Designing a minibinder against a PPOX class F420-dependent oxidoreductase

The site on this target, a PPOX class F420-dependent oxidoreductase from Nitrososphaerota, posed a problem of mixed chemistry. A helix bearing phenylalanine, leucine, alanine and valine lay beside strands and loops where aromatic rings mingled with lysine and arginine. A binder had to cover the greasy surface without leaving polar groups buried and unpaired.

Target sequence: MSTDRLAQFSGKYINLETYRKSGQAVATPVWFMAEGGQIIVVTKSETGKVKRLRNNDKVRIVPSGMRGEPQGEWVEGKARFLDKDELERALKARNKKYGFQAKLAGFVSRTKGELVGISIALD

Starting 65-residue minibinder: MLSEEEKVELFEELLPIFRREAKKEFGDDKERRRDFVLDSMYGVYYELFGEPPAEIKRRLRRLEQ

Predicted starting complex, target first:
């Protein structure tokens, strides 16, 4: 399948579009990793994007700036939640990509909720 | 779950840490330091809370200037 679509995901942010039960789109920027031909996101389980993904696994993503402004072409995909071993590997990949930023985020989270991993397969 | 006050306290704790790291990385380059700090702060808040709270957004916009 086309690695050209995945190639645009080389920056720090994507804007991740998820959907409410009504079908209304909600887009939020996130850090991400490109791993094994897929896009990986780690986030707190209590965020709105996670609640929406539990109901509807369709997504769209686009490379973006830190405020969500698109910097490429929107791509459709399907999300699935990572298991525990996959999440641990994703956290290592995040540390390699973001270095100090990721380490500090993990240090100060002090777990008041759980992190979840999300793998996005591009259509 | 952090309260709104705790999210602001987190901002006050993180900002000097990221500024110090930015200075190590970019020295005299004020624009690169600012971009690093902004990238770091936005990324953390998106991951932990999904969206920065309104007060945090206001503070981040002031840093962009």
């Amino acid at each position: 399948m086309s690695t050209d679509r995945l190639a645009q995901f080389s920056g720090k942010y994507i804007n991740l579009e998820t959907y409410r039960k009504s079908g209304q789109a909600v887009a939020t920027p996130v850090w991400f990793m490109a791993e094994g031909g897929q896009i990986i996101v780690v986030t707190k389980s209590e965020t709105g994007k996670v609640k929406r993904l539990r109901n509807n696994d369709k997504v769209r993503i686009v490379p973006s700036g830190m405020r969500g402004e698109p910097q490429g072409e929107w791509v459709e995909g399907k999300a699935r939640f990572l298991d525990k071993d996959e999440l641990e590997r994703a956290l290592k990949a995040r540390n390699k990509k973001y270095g100090f930023q990721a380490k500090l985020a993990g240090f100060v989270s002090r777990t008041k909720g759980e992190l979840v991993g999300i793998s996005i397969a591009l259509d | 779950m952090l309260s709104e006050e705790e999210k602001v306290e987190l901002f006050e704790e993180l900002l000097p840490i990221f500024r110090r790291e930015a200075k190590k990385e970019f020295g005299d380059d004020k624009e690169r330091r600012r971009d690093f700090v902004l990238d770091s702060m936005y990324g953390v808040y998106y991951e932990l809370f999904g969206e920065p709270p309104a007060e945090i957004k206001r503070r981040l916009r002031r840093l962009e200037q």

All structures and outcomes here are predictions from a model, and none has been checked by experiment. In the starting complex, binder helix 1 lay along target Phe100, Leu104 and Val108, while helix 2 reached target Tyr13, Met66 and Gln101. In each round a script chose mutations to the binder and applied them to the current lead, the best design up to that point.

Round 1. Glu21 to Leu was combined with Gly43 to Arg. Glu21, in helix 1, had rested against target Phe100, and Gly43, in helix 2, had made a backbone hydrogen bond to target Tyr13. The variant was predicted to bind worse than the starting design and was dropped. It could not be placed reliably on the target. Arginine may have been too large for the glycine's place, though the two mutations were not separated.

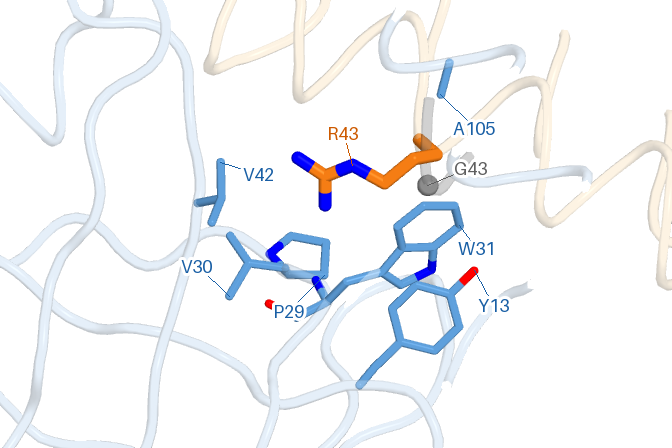
Gly43 to Arg, with the old side chain in gray, the new one in orange, and target residues including Tyr13, Pro29 and Trp31 in blue. The close-ups each come from a single predicted structure, whose polar contacts are dashed; the discussion ignores those that don't recur across predictions.

Round 2. Met1 to Trp came with Gly43 to Ala. Met1, in the binder's opening loop, had touched target Glu46, while the Gly43 backbone had bonded to target Tyr13. This pair scored below the starting design, which remained the current lead. No dependable binding geometry emerged. Even a methyl group might crowd position 43, but the terminal tryptophan could also have been responsible.

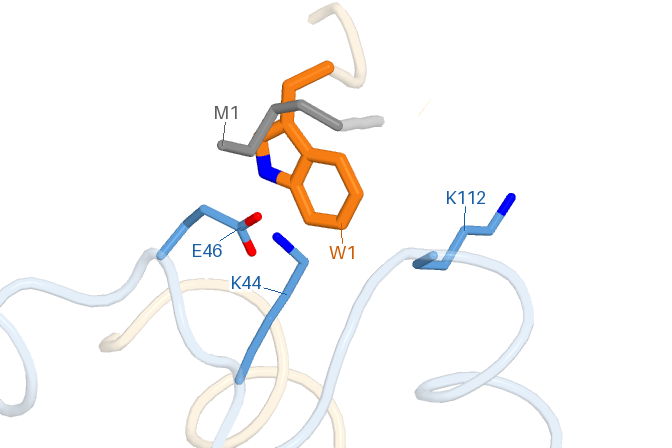
Met1 to Trp, with target Lys44, Glu46 and Lys112.

Round 3. The mutations were Glu13 to Ile and Glu47 to Gln. Glu13, in helix 1, had no lasting target contact. Glu47, in helix 2, had formed a salt bridge with target Arg94 and backbone hydrogen bonds to target Thr43 and Lys44. The pair was predicted to stabilize the complex, and this variant became the current lead. Gln47 traded those contacts for packing against target Trp31 and a hydrogen bond to the target Val42 backbone, while Ile13 stayed off the interface. Binder Asp39 gained hydrogen bonds to target Tyr13 and Gln101, although binder Phe36 and Leu48 lost touch with target Gln101 and Lys44, respectively. A neutral amide is cheaper to bury than a carboxylate and can donate a hydrogen bond, which may explain the gain, but a contribution from Ile13 could not be excluded.

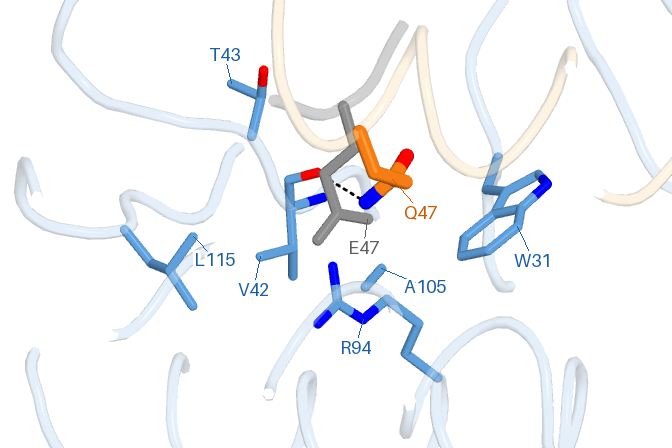
Glu47 to Gln, with target residues including Trp31, Val42 and Arg94.

Round 4. Tyr42 to Phe and Tyr46 to Phe removed hydroxyls from helix 2. Tyr42 had lain against target Met66 and Arg67, and Tyr46 had touched target Pro29 and hydrogen-bonded to the Met66 backbone. Predicted binding was far worse, and both tyrosines were kept. The model did not settle on a bound arrangement. Loss of the Tyr46 hydrogen bond was one possible cause, although either hydroxyl might have mattered.

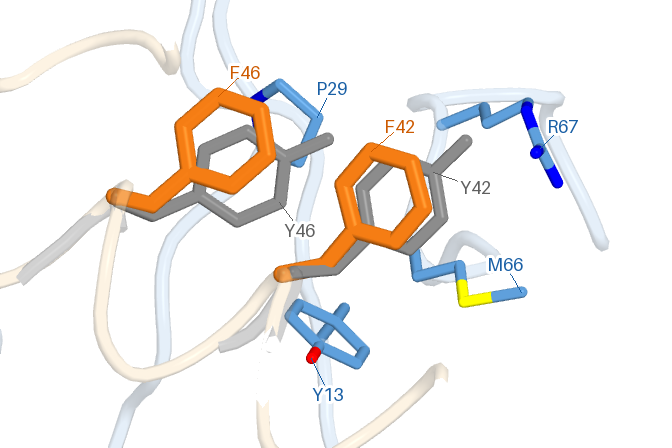
Tyr46 to Phe and Tyr42 to Phe, with target Tyr13, Pro29, Met66 and Arg67.

Round 5. Val44 to Met was paired with Glu64 to Arg. Val44, in helix 2, had sat against target Ala105, and Glu64, in helix 3, had formed a salt bridge with target Arg67. The combination was predicted to be very damaging and was discarded. Its contacts could not be assigned with confidence. The charge reversal probably set arginine against arginine, and the longer methionine may have added strain.

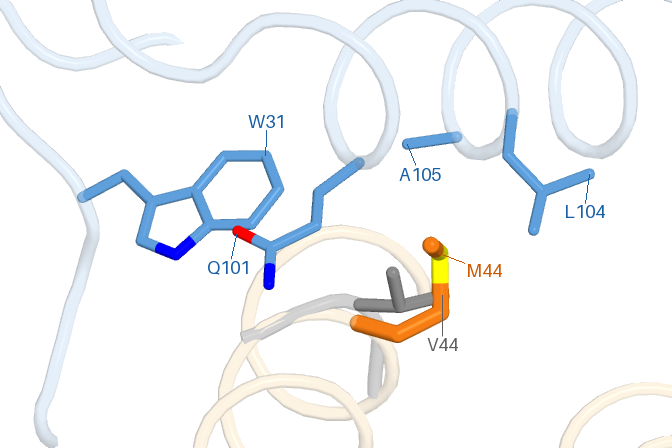
Val44 to Met, with target Trp31, Gln101, Leu104 and Ala105.

Round 6. Pro53 to Val changed a residue in the loop after helix 2 that had no persistent contact with the target. The mutation was predicted to be harmful, so proline stayed. Val53 made no regular contact either, but binder Tyr46 lost its hydrogen bond to the target Met66 backbone. Proline restricts backbone motion and may have helped position the neighboring helix.

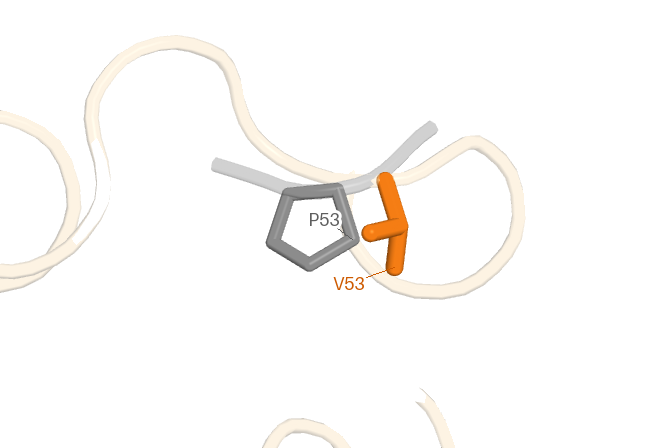
Pro53 to Val, with no target residue near enough to be drawn.

Round 7. Asp39 to Trp and Gly43 to Tyr were made together in helix 2. Asp39 had formed a salt bridge with target Lys12 and hydrogen bonds with target Tyr13 and Gln101, and the Gly43 backbone had also bonded to that tyrosine. The variant scored far below the current lead and was set aside. No trustworthy complex was obtained. Tryptophan cannot reproduce a carboxylate's polar network, and the added rings probably crowded this face of the helix.

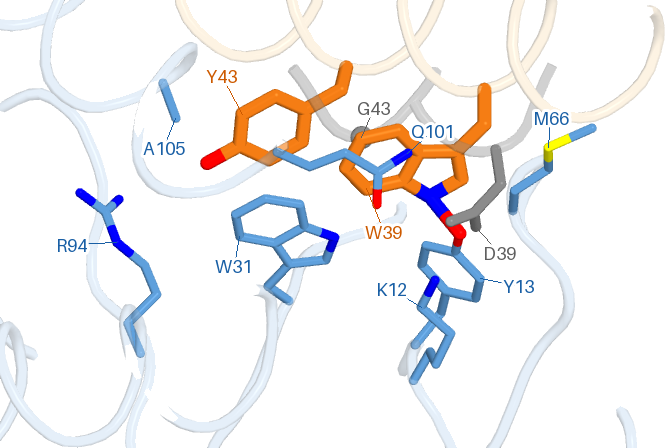
Asp39 to Trp and Gly43 to Tyr, with target residues including Lys12, Tyr13, Trp31 and Gln101.

Round 8. Val44 to Thr altered the side chain resting on target Ala105. On its own, it was predicted to destabilize the complex severely, and valine was retained. The binder's placement became uncertain. Threonine has nearly the shape of valine, with a hydroxyl replacing a methyl, so the likely cost was burying a polar group against a nonpolar surface.

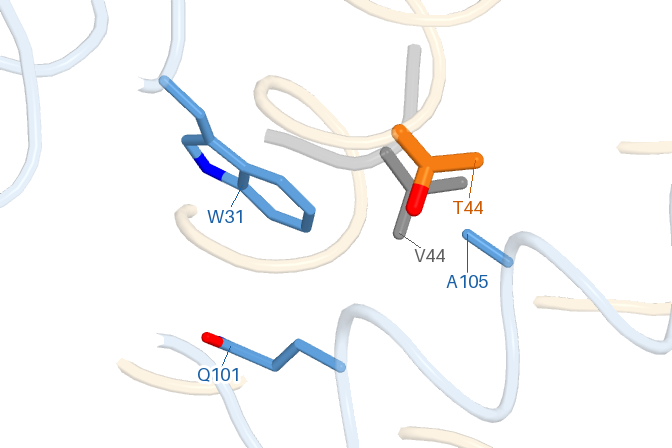
Val44 to Thr, with target Trp31, Gln101 and Ala105.

Round 9. Glu25 to Arg reversed a charge in helix 1, where the glutamate had made no sustained target contact. This design was predicted to bind better and took over as the current lead. Arg25 only grazed target Phe100, too little to explain the result. Arginine can interact favorably with aromatic rings, but a change in the binder's charge balance was equally plausible.

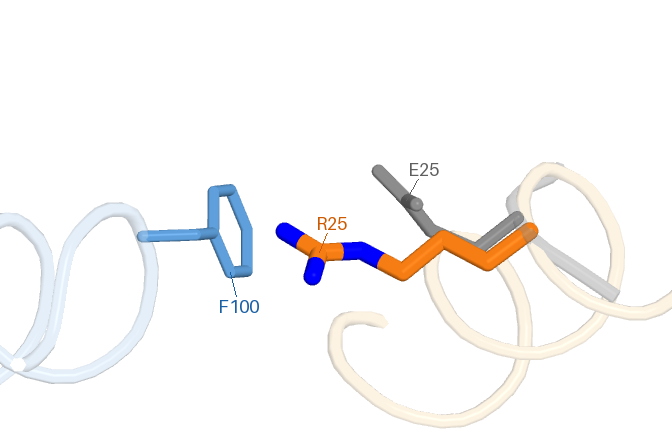
Glu25 to Arg, with target Phe100.

Round 10. Gly43 to Tyr was tried with Glu64 to Trp. The glycine backbone had bonded to target Tyr13, and the glutamate had paired with target Arg67. The mutations were predicted to be very harmful and were not kept. No reliable bound structure resulted. Tryptophan could not preserve the salt bridge, and the result again suggested limited room at position 43, though that glycine had never been replaced alone.

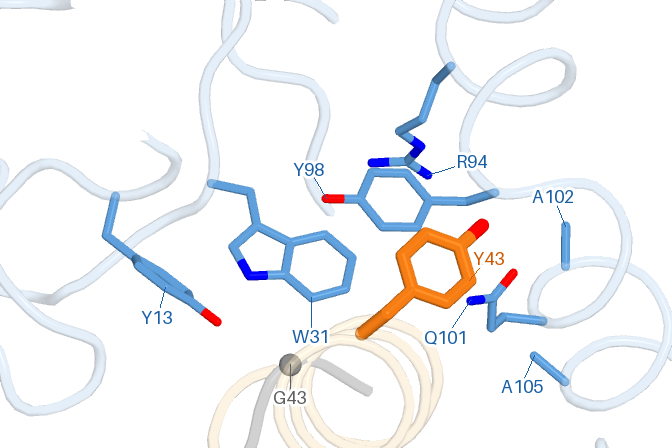
Gly43 to Tyr, with target residues including Tyr13, Trp31, Arg94 and Gln101.

Round 11. Leu14 to His accompanied Asp39 to Ser. Leu14, in helix 1, had leaned on target Leu104, while Asp39 had engaged target Lys12, Tyr13 and Gln101. With much worse predicted binding, the variant left the current lead in place. Its position on the target was unresolved. Serine lacks the charge for a salt bridge and histidine is more polar than leucine, so either mutation could have caused the loss.

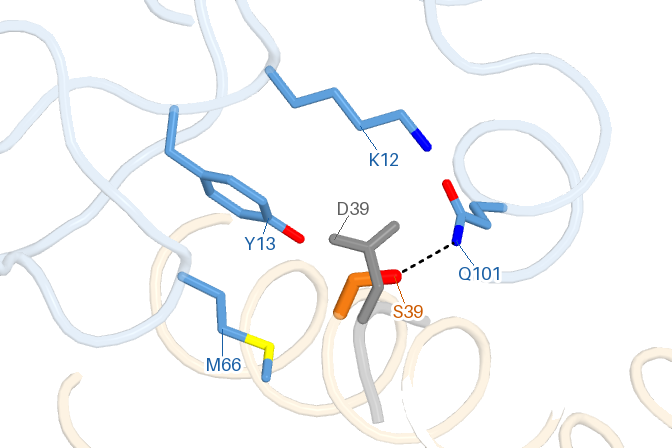
Asp39 to Ser, with target Lys12, Tyr13, Met66 and Gln101.

Round 12. Val44 to Met was combined with Gln47 to Glu. Val44 had contacted target Ala105, and Gln47 had met target Trp31 and the target Val42 backbone. The pair was predicted to destabilize the complex greatly and was rejected. Met44 reached target Leu104 as well as Ala105, and Glu47 recovered its salt bridge with target Arg94. Binder Phe36 and Tyr46 also gained contacts, but binder Asp39 lost its packing against target Lys12 and Tyr13 and a hydrogen bond to the latter. This partly mirrored round 3, suggesting that glutamine suited position 47 better than a charge, although methionine may also have displaced the helix.

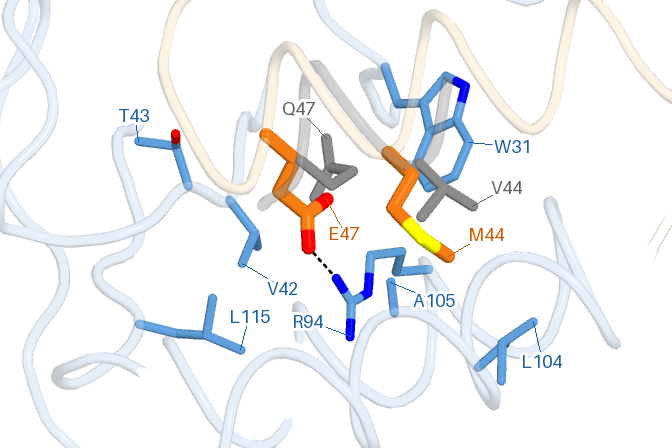
Gln47 to Glu and Val44 to Met, with target residues including Trp31, Arg94, Leu104 and Ala105.

Round 13. Tyr42 to Lys and Gln47 to Leu replaced the ring lying on target Met66 and Arg67 and the amide beside target Trp31 and Val42. The result scored far below the current lead and went no further. The model offered no convincing interface. Lysine may have been repelled by target Arg67, and a leucine side chain could not supply glutamine's hydrogen bond.

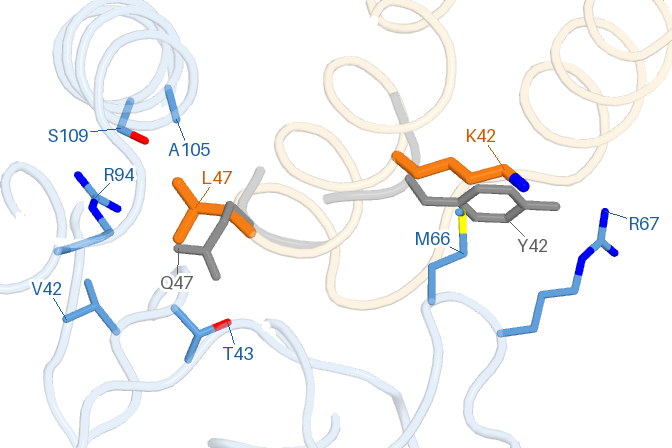
Gln47 to Leu and Tyr42 to Lys, with target residues including Val42, Met66, Arg67 and Arg94.

Round 14. Leu48 to Asp and Phe49 to Trp changed the end of helix 2. Leu48 had nestled against target Val108 and Ser109, while Phe49 had only brushed target Thr47. Together they were predicted to be highly damaging, and neither was carried forward. The bound geometry was unclear. A carboxylate facing the target's valine was a likely penalty, though the larger ring might also have disturbed the binder's own packing.

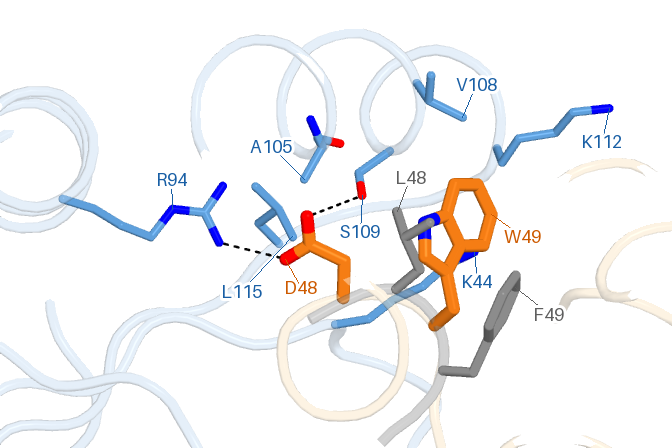
Leu48 to Asp and Phe49 to Trp, with target residues including Lys44, Val108 and Ser109.

Round 15. Asp35 to Leu and Tyr45 to Glu both fell in helix 2. Asp35 had made glancing contact with target Met66, and Tyr45 had no consistent target partner. The pair was predicted to be advantageous, giving a new current lead. Neither new residue held a target contact. However, binder Val44 now also met target Trp31 and Gln101, binder Tyr46 reached target Thr28, and binder Gly43 lost its hydrogen bond to target Tyr13. The benefit was probably indirect, perhaps a reseating of helix 2, and could not be assigned to either mutation.

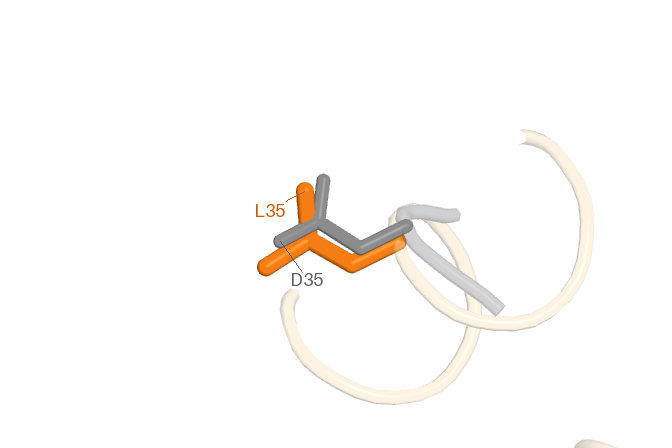
Asp35 to Leu, with no target residue close enough to appear.

Round 16. Phe18 to Leu was paired with Glu64 to Gln. Phe18, in helix 1, had spanned target Phe100, Gln101 and Leu104, and Glu64 had held the salt bridge to target Arg67. The variant was predicted to bind worse and was not adopted. Leu18 reached only target Leu104, binder Ile17 lost target Phe100, and Gln64 kept a hydrogen bond to Arg67 without the charge pairing. Both reduced nonpolar coverage and weaker electrostatic attraction could have contributed.

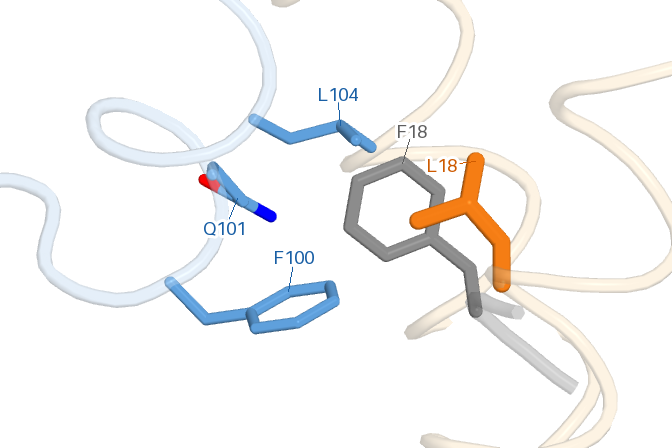
Phe18 to Leu, with target Phe100, Gln101 and Leu104.

Round 17. Phe18 to Tyr came with Tyr46 to Ala. Phe18 had covered target Phe100, Gln101 and Leu104, and Tyr46 had rested on target Thr28 and Pro29. This design scored far below the current lead, which was retained. Tyr18 kept the ring's contacts and added a hydrogen bond to the target Gln101 backbone, while Ala46 touched target Tyr13 and Val30 instead of the earlier partners. Binder Met1, Leu10 and Leu14 gained contacts as binder Ile17, Leu38 and Asp39 lost some. Removing the Tyr46 ring may have let the binder tilt, though a cost from Tyr18 remained possible.

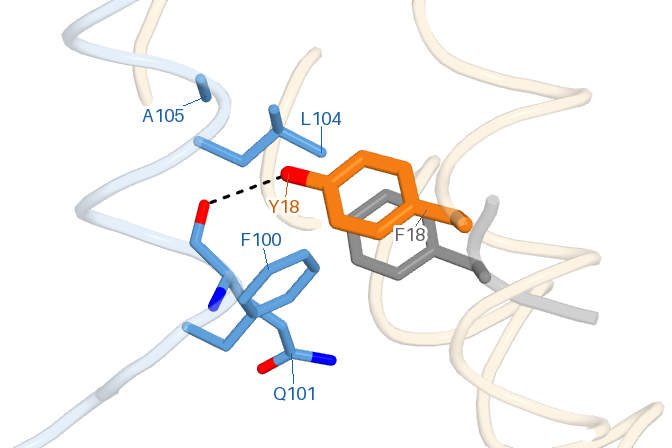
Phe18 to Tyr, with target Phe100, Gln101, Leu104 and Ala105.

Round 18. Arg25 to Ala and Phe49 to Thr shortened side chains that had lightly touched target Phe100 and Thr47, respectively. The pair was predicted to be very harmful and was discarded. No credible placement was found, and such faint contacts did not explain so large a loss. Phe49 may have supported the binder's fold, and the benefit of Arg25 was presumably lost too.

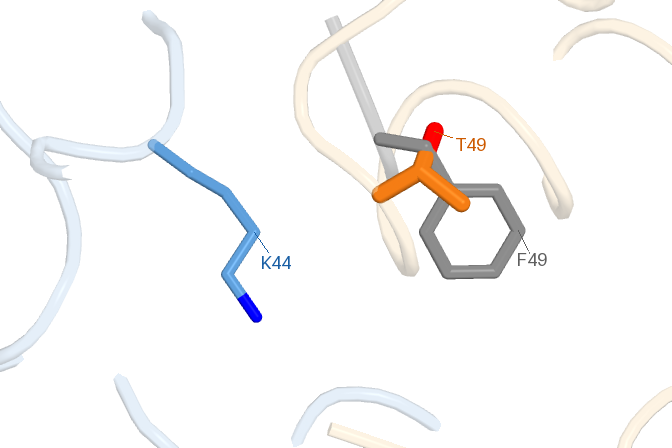
Phe49 to Thr, with target Lys44.

The best design overall came from round 15 and was predicted to bind far better than the start. It carried Glu13 to Ile, Glu25 to Arg, Asp35 to Leu, Tyr45 to Glu and Glu47 to Gln, and its interface was modelled with confidence.

Final sequence: MLSEEEKVELFEILLPIFRREAKKRFGDDKERRRLFVLDSMYGVEYQLFGEPPAEIKRRLRRLEQ

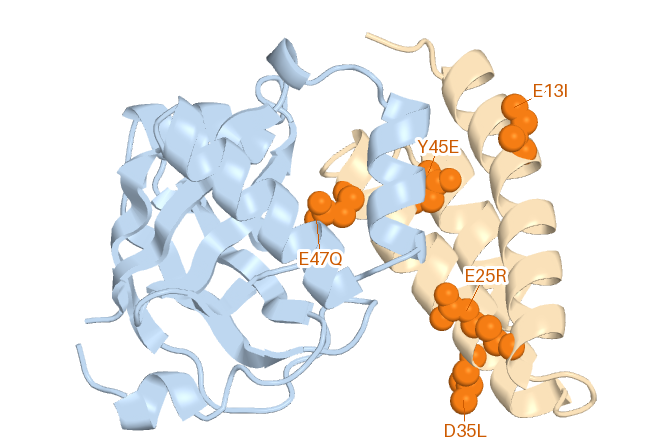
The whole final complex, with the target in pale blue, the binder in pale orange and side chains that differ from the start as orange spheres.

For this target, the predictions favored a nonpolar face on binder helix 1, with Leu10, Leu14, Ile17 and an aromatic Phe18 covering target Phe100, Leu104 and Val108. On helix 2 they favored glycine at 43, a compact nonpolar Val44 against target Trp31 and Ala105, and Leu48 against target Val108. Tyrosines were preferred at binder positions 42 and 46, the first over target Met66 and Arg67 and the second over target Thr28 and Pro29.

The favored polar anchors were binder Asp39 and Glu64, paired with target Lys12 and Arg67, and a neutral Gln47, which in the final model lay against target Trp31 and hydrogen-bonded to target Arg94. Outside the main interface, single mutations supported arginine at binder position 25 and proline at 53. The clearest thing to avoid was a polar side chain at binder position 44. Paired mutations also argued, less directly, against added bulk at 43, a charge at 47 or 48, and loss of the acids at 39 and 64 or the rings at 18, 42, 46 and 49.